Nanobody swaps against a Monosporascus RanBP2-type domain

The target is a RanBP2-type domain-containing protein from an unclassified Monosporascus.

Target sequence: MAEEPIRNATKHWACMGPVGDSRCQAGNDIADVRCRKCQKERGEGDEALANDAYGHKIGTFKTRDTVEYDYTAAGNQVNGGPQANGT

Starting nanobody, numbered sequentially along the chain: QVQLVETGGGLVQPGGSLKLSCAASGSISNILLMGWYRQAPGKQRELVATMFSNGFTISEDSVKGRFTISRDNAKNTVYLQMNSLKPEDTAVYYCNAYRGGYDPAAYWGQGTQVTVSS

Folding the sequences together gives this model.
């Protein structure tokens, strides 16, 4: 159990709630607790996104206000990125 | 796997315009983010603009009002219209895609050079 309060680096979130046969995937500002597209409250399974040079996932929400952070995704870069020196 | 191909870079005078294109191929369903980053000599790569699959955009303050990101879903292509170009916009511009969910990888194109010089 590694969840913690939202860190300052988390500027956006992606809604991963169901919409028909797919996921919502709407982007939202961190201050908004309801998805701008489907109106679902932020919660477990939604993606925490940094406002950094890469703009991608840094963790997964466990509750509306807590995140399990995991920078493994930021390190998994294909044809470039912060861990590859061939950019 | 997702492959990204950028086109549209070149040499342009200050005040000019360019339009970059990036076509995605491969495993291209459910791409959460498609967008543009740039890297100038001696600097870290920085976000220019990116668009979520639902059209929500994030862009760097220094390019707001000058650059416009758009997507053509039928072609799986993202565009960057660059207007009022300045010498400080000189950089290699990279297309980026992030599928999200079950695929944690960030995908990058090879880059296209944009040079703004008199």
């Amino acid at each position: 159990m590694a969840e913690e309060p939202i860190r300052n680096a988390t500027k956006h979130w992606a809604c991963m709630g169901p919409v028909g046969d797919s996921r919502c995937q709407a982007g939202n500002d961190i201050a908004d607790v309801r998805c701008r597209k489907c109106q679902k409250e932020r919660g477990e399974g939604d993606e925490a996104l940094a406002n950094d040079a890469y703009g991608h996932k840094i963790g997964t929400f466990k509750t509306r206000d807590t995140v399990e952070y995991d920078y493994t995704a930021a390190g998994n870069q294909v044809n470039g990125g912060p861990q590859a020196n061939g950019t | 796997q997702v492959q990204l191909v950028e086109t549209g870079g070149g040499l342009v005078q200050p005040g000019g315009s360019l339009k970059l294109s990036c076509a995605a191929s491969g495993s291209i369903s459910n791409i959460l983010l498609m967008g543009w980053y740039r890297q100038a000599p001696g600097k870290q790569r920085e976000l220019v603009a990116t668009m979520f699959s639902n059209g929500f955009t994030i862009s760097e303050d220094s390019v707001k009002g000058r650059f416009t990101i758009s997507r053509d879903n039928a072609k799986n292509t993202v565009y960057l219209q660059m207007n009022s170009l300045k010498p400080e916009d000189t950089a290699v511009y990279y297309c980026n895609a992030y599928r999200g969910g079950y695929d944690p990888a960030a995908y990058w194109g090879q880059g296209t050079q944009v040079t703004v010089s008199s």

Every structure and effect described here comes from a computer prediction, and none has been measured.

1. The starting nanobody is our first template, and it takes three swaps at once: F52S, Y98L and P104D. In CDR2, F52 lies against target G27 and L49. In CDR3, Y98 hydrogen-bonds to target E47 and rests on H56 and K57, while P104 touches target A73. Predicted affinity for the trio shows a large decline from the template. The model no longer places the nanobody with any confidence, so there are no new contacts to read. Two aromatic rings and a rigid proline go together, and this round cannot apportion the damage.

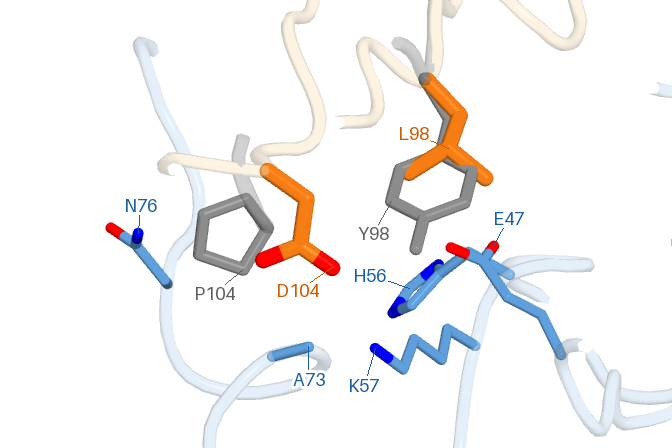
Y98L and P104D near target E47, H56, K57 and A73, overlaid on the earlier pose, with old side chains gray, new ones orange and target residues blue. These views use one predicted model apiece and draw its polar contacts as dashes; the description keeps to bonds found in a majority of the models.

2. F52L, on its own, replaces the CDR2 ring that covers target G27 and L49. For this swap, predicted binding to the target is much lower, and no reliable pose emerges. Leucine is still hydrophobic, so greasiness alone is apparently not enough. A glycine in a target strand leaves the backbone exposed, and a flat ring probably lies on that surface better than a branched chain does.

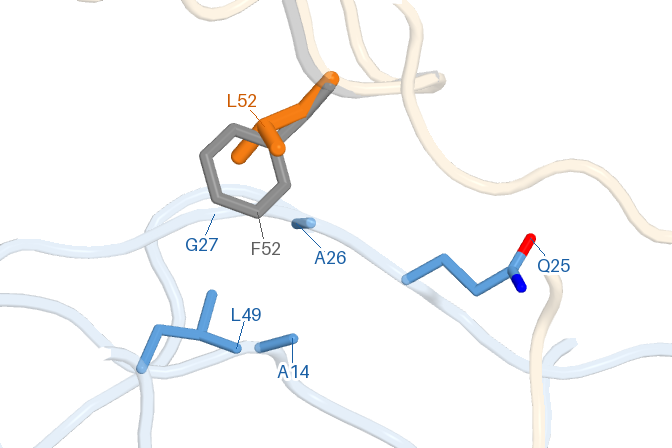
F52L overlaid on the earlier pose, with target Q25, A26, G27 and L49.

3. F56W enlarges another CDR2 ring, one that sits against target H12, G27, N28 and R36. The predicted outcome, with the template as the point of comparison, is a gain. W56 keeps all four partners and also reaches target D29. Nearby, binder S53 picks up a hydrogen bond to the backbone of target Q25, although binder W108 stops leaning on target N79. The broader indole likely covers more of this fairly polar patch, and aromatic faces pair well with histidine and arginine. F56W goes into the template.

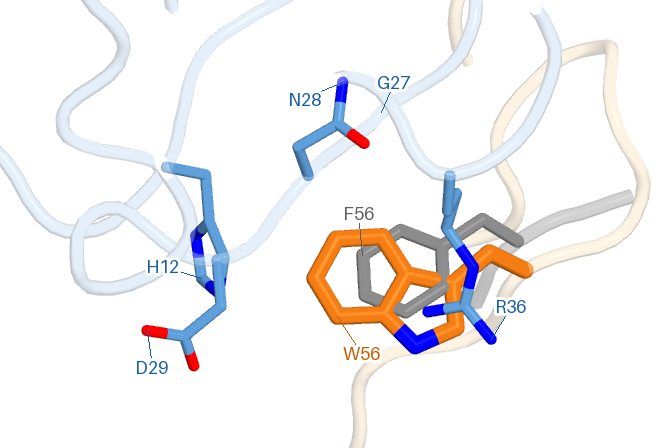
F56W with target H12, G27, N28, D29 and R36.

4. G100L puts a side chain on a CDR3 glycine that only grazes target E47. Expected affinity falls far below that of the template, and the complex cannot be modelled with confidence. Having little contact evidently does not make a position free to change. The loop may need a backbone conformation that only glycine adopts easily, or there may be no room for a side chain.

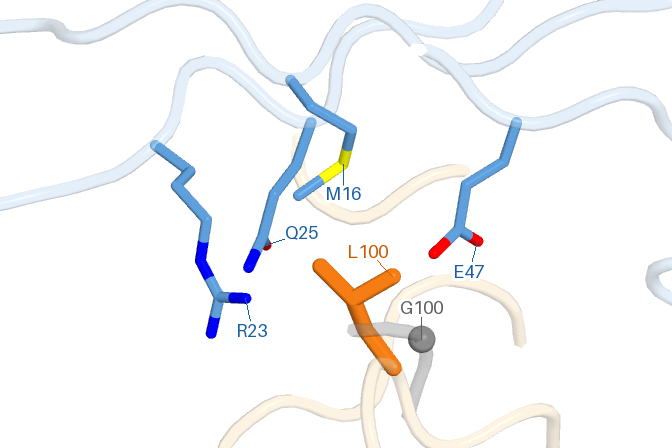
G100L with target M16, R23, Q25 and E47.

5. G101Y changes the next glycine, whose backbone hydrogen-bonds to target E47. For G101Y, predicted binding is higher. The new ring settles against target M16 and R23, and the backbone hydrogen bond switches to target Q25. Two more hydrogen bonds appear, from the backbone of binder N30 to target Q25 and from binder N54 to the backbone of target G27. Methionine and the long arginine side chain are both good partners for a ring, so tyrosine probably uses a surface that glycine leaves bare. The template now carries W56 and Y101.

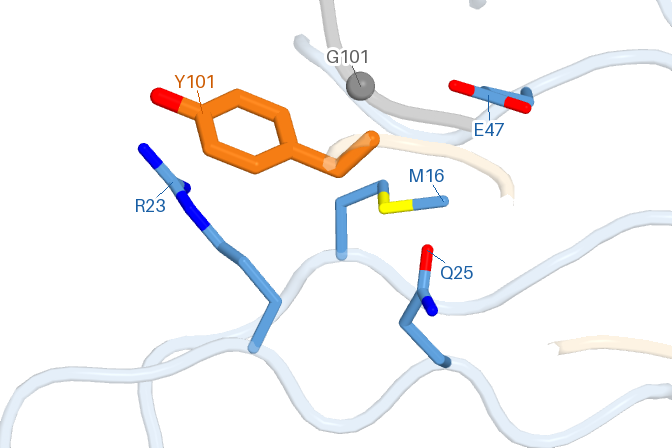
G101Y with target M16, R23, Q25 and E47.

6. Y101N trades that tyrosine, with its contacts to target M16, R23 and Q25, for a small amide. Set against the template, the computed result is a loss. N101 still touches target M16 but gives up R23, and its backbone bond returns to target E47, as with glycine. The bond from binder N30 to target Q25 also goes. This suggests that it takes a ring to span M16 and R23 and hold the loop toward Q25.

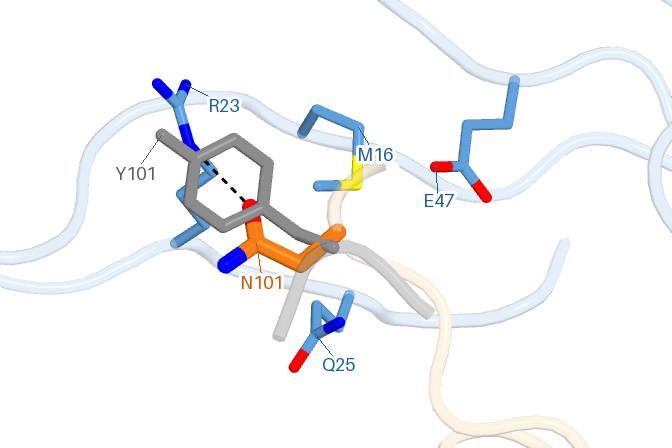
Y101N with target M16, R23, Q25 and E47.

7. Y102D alters the neighboring CDR3 tyrosine, which in this template hydrogen-bonds to the backbone of target R23 and lies against Q25. Predicted affinity declines from the template. D102 makes no lasting contact, and the effect spreads: binder N30, R99 and Y101 all lose their backbone bonds to target Q25, with Y101 turning to target E47. One might expect an acid to do well near an arginine, but no salt bridge forms. Aspartate is probably too short to stand in for a ring that helps seat the whole loop.

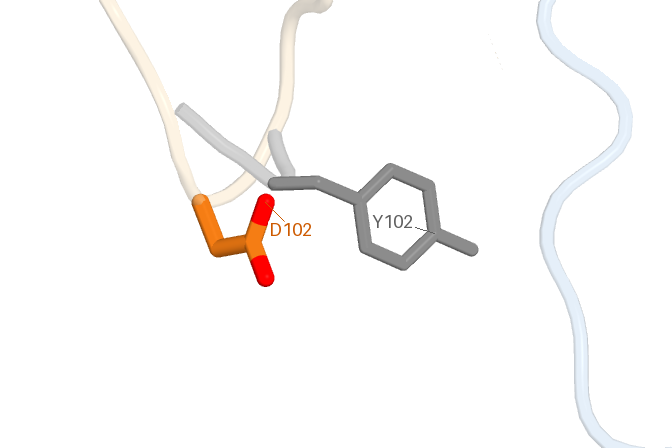
Y102D with the old binder overlaid on the new pose, and no target residue near enough to draw.

8. G100R returns to the CDR3 glycine, which now brushes target Q25 and E47. For G100R, modelled binding is far lower, with no dependable pose. Arginine could in principle pair with target E47, yet it fares as leucine does. When a charged and a hydrophobic side chain both do this badly, the likelier explanation is space or backbone geometry.

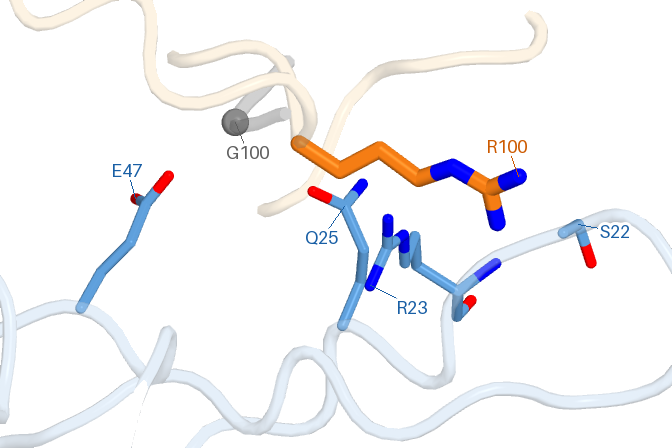
G100R overlaid on the earlier pose, with target S22, R23, Q25 and E47.

9. F52W enlarges the CDR2 phenylalanine, which in the current template rests on target H12 and G27. The predicted outcome relative to the template is a large loss, and the nanobody has no well-defined position on the target. The same swap helps at binder position 56, but here the indole may be too big for its slot. Taken with F52L, this points to a site that needs both the flatness and the size of phenylalanine.

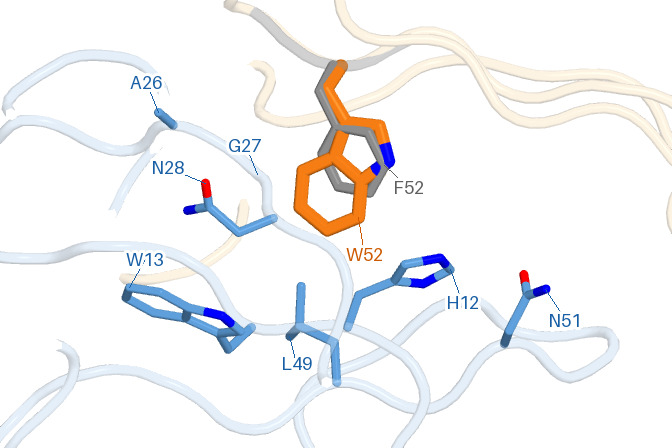
F52W with target H12, A26, G27, L49 and N51.

10. I58H changes a CDR2 isoleucine whose one partner is target H12. Computed affinity drops steeply from the template, and the pose becomes uncertain. That single contact does not explain so large an effect. Perhaps a polar ring disturbs the close grouping of binder positions 52, 56 and 58 around target H12, where a branched aliphatic side chain fits comfortably.

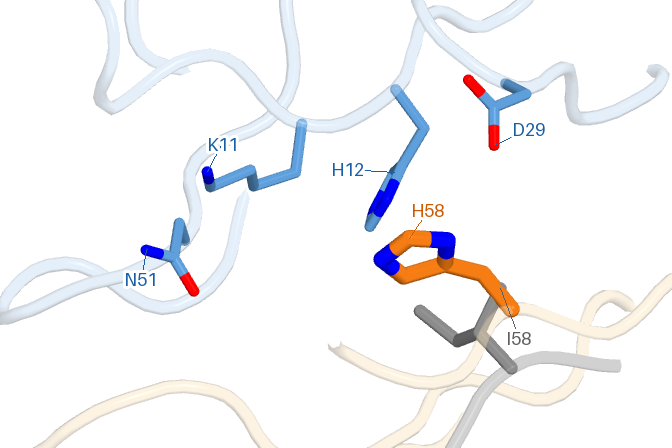
I58H with target K11, H12, D29 and N51.

11. W56T puts a small polar residue in place of the tryptophan that covers target H12, G27, N28, D29 and R36. For W56T, predicted binding is much lower, and the model cannot settle on a complex. Threonine presumably reaches little of that patch. The order at this position, tryptophan over phenylalanine over threonine, is what we would expect if a broad aromatic surface is what counts.

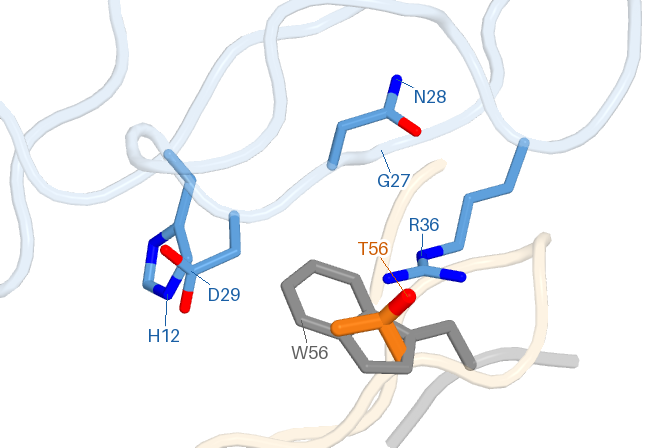
W56T with target H12, G27, N28, D29 and R36.

12. Y102N again replaces the tyrosine that bonds to the backbone of target R23 and leans on Q25, this time with a neutral amide. Compared with the template, the expected result is a loss. N102 finds no stable partner. Binder N30 and R99 lose their bonds to target Q25, binder N54 loses its bond to target G27, and binder Y101 gains a backbone bond to target E47. Since asparagine behaves much like aspartate, the missing ring and its reach are a more plausible cause than charge.

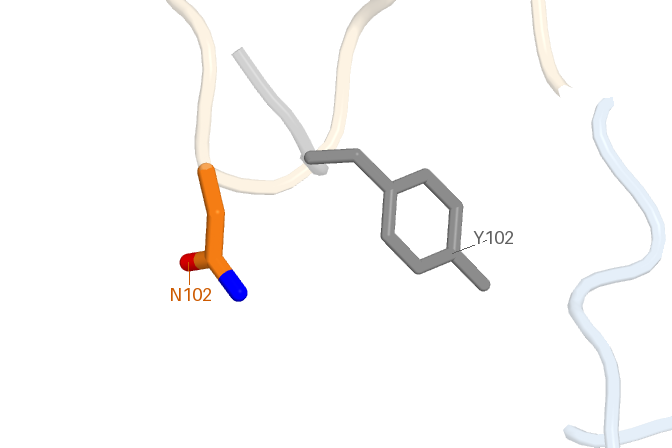
Y102N with the old binder overlaid on the new pose, and no target residue near enough to draw.

13. Y107E changes a tyrosine at the end of CDR3 that touches target V78 in the starting design but has no consistent contact in this template. Predicted affinity shows a large decline, with no trustworthy pose. Direct contacts do not account for this. The position does lie between binder A106 and W108, which pair backbone to backbone with the target loop around V78 in the starting complex. The tyrosine may support that stretch or the fold of CDR3 itself.

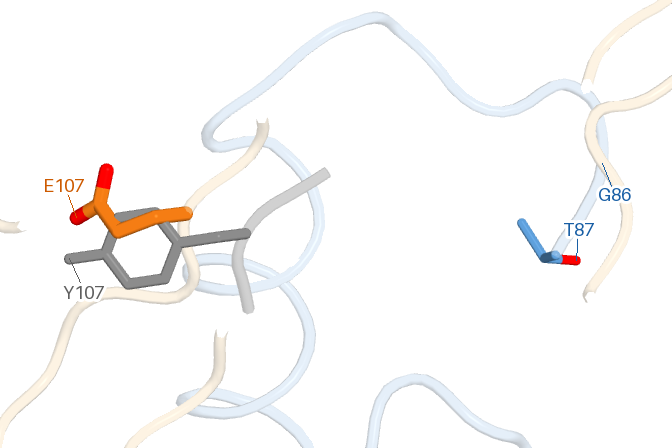
Y107E with target G86 and T87.

14. L33S shrinks a CDR1 leucine that lies against target H56. For L33S, computed binding is far lower, and the nanobody cannot be docked convincingly. Serine gives up most of the nonpolar surface that meets the histidine ring. Leucine may also brace the neighboring binder loops, in which case the cost would go beyond one contact.

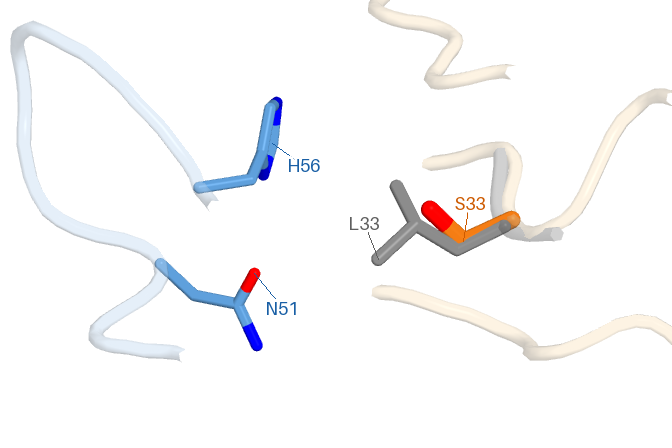
L33S overlaid on the earlier pose, with target N51 and H56.

15. T50I changes a threonine at the start of CDR2 that has no persistent contact with the target. The predicted outcome against the template is a gain. I50 now touches target N51, with no other contacts changing. Isoleucine keeps the beta branching of threonine, which suits a strand, while being longer and nonpolar, so it probably fills a small gap at the interface. T50I joins W56 and Y101 in the template.

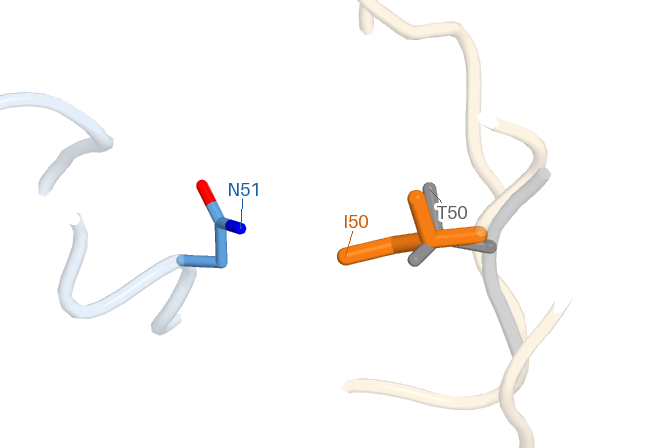
T50I with target N51.

16. I58V, R99G and Y101H arrive together. Binder I58 touches target H12, and the backbone of binder R99 bonds to target Q25. Binder Y101 lies on target M16 and R23, with a hydrogen bond to R23 and a backbone bond to Q25. Predicted affinity for the set improves on the template. V58 and H101 keep all their predecessors' contacts, whereas G99 only skims target Q25. Binder P104 gains a backbone bond to target N76, binder L32 leaves target A14, and binder Y98 loses its bond to target E47.

The contacts give no clear reason for the gain, and no single swap can take the credit. Valine is still branched and aliphatic, histidine is still a ring that can hydrogen-bond, and glycine may let CDR3 relax. All three pass into the template.

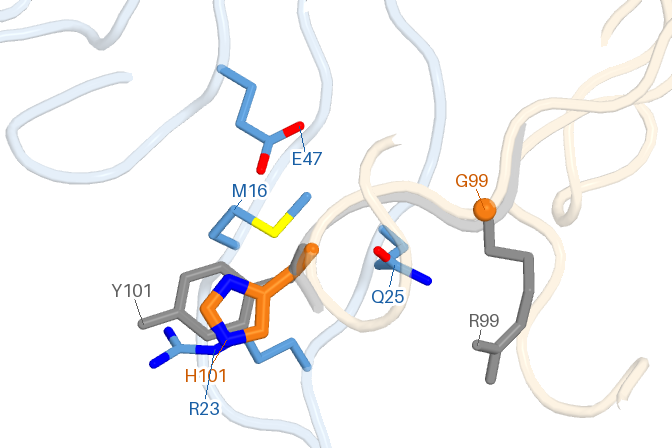
Y101H and R99G with target M16, R23, Q25 and E47.

17. Y98R replaces a CDR3 tyrosine that now rests only on target H56. For Y98R, predicted binding is lower. R98 keeps that contact and forms a salt bridge with target E47, while binder L47 gains target N51 and binder F52 regains target L49. However, binder I50 comes off target N51, and binder Y102 loses both its bond to target R23 and its contact with Q25. The salt bridge seems to come with a shift in seating that costs more than it returns, so Y98 stays.

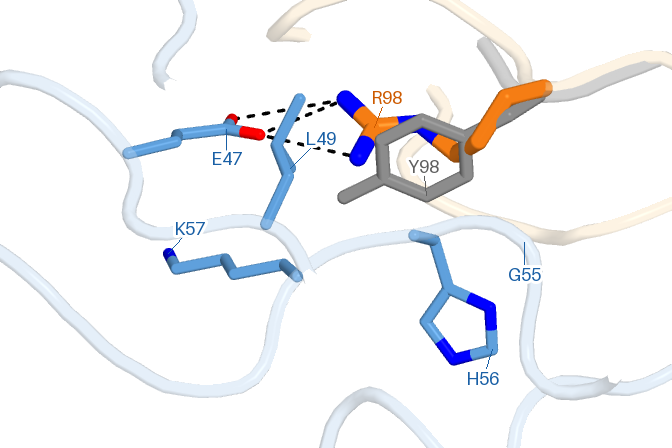
Y98R with target E47, L49, G55, H56 and K57.

The best design overall is the template from round 16, which differs from the start by T50I, F56W, I58V, R99G and G101H. Its predicted binding is far better than that of the starting nanobody, and its interface is modelled with confidence.

Final nanobody: QVQLVETGGGLVQPGGSLKLSCAASGSISNILLMGWYRQAPGKQRELVAIMFSNGWTVSEDSVKGRFTISRDNAKNTVYLQMNSLKPEDTAVYYCNAYGGHYDPAAYWGQGTQVTVSS

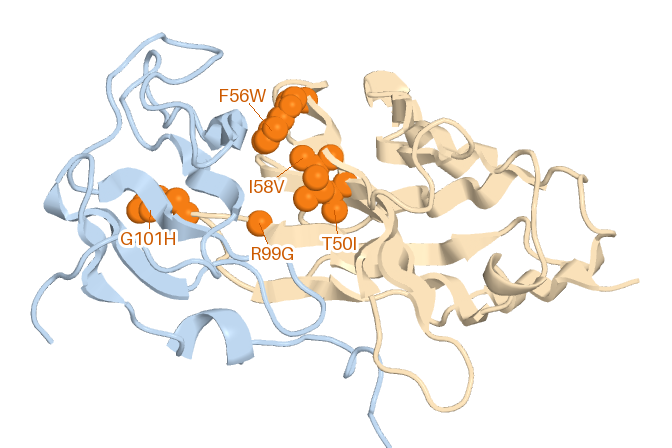
The whole final complex, with the target pale blue, the binder pale orange and the side chains that differ from the start as orange spheres.

For the target strands around H12 and G27, the predictions favor a closely fitted aromatic surface from CDR2. That means phenylalanine at binder position 52, tryptophan at 56, and a branched aliphatic residue, valine or isoleucine, at 58. Isoleucine at binder position 50 adds a contact with target N51, and binder S53 and N54 hydrogen-bond to the target backbone at Q25 and G27.

Over target M16, R23 and Q25, they favor two rings from CDR3: tyrosine or histidine at binder position 101 and tyrosine at 102, preceded by glycine at 100. Target H56 is best met by binder L33 and Y98. Binder A106 and W108 pair with the backbone of the target loop from N76 to N79, and Y107 between them is worth keeping. Binder framework residues Y37, Q44 and R45 meet target N51 to Y54, though no round tests them.

The predictions argue against swapping these rings or binder L33 for small polar residues, and against leucine or tryptophan at binder position 52, histidine at 58, bulk at 100 and glutamate at 107. Nor do they reward arginines placed near target E47, even when a salt bridge forms. The better-ranked designs instead rely on well-fitted packing and on keeping CDR3 seated against target R23 and Q25.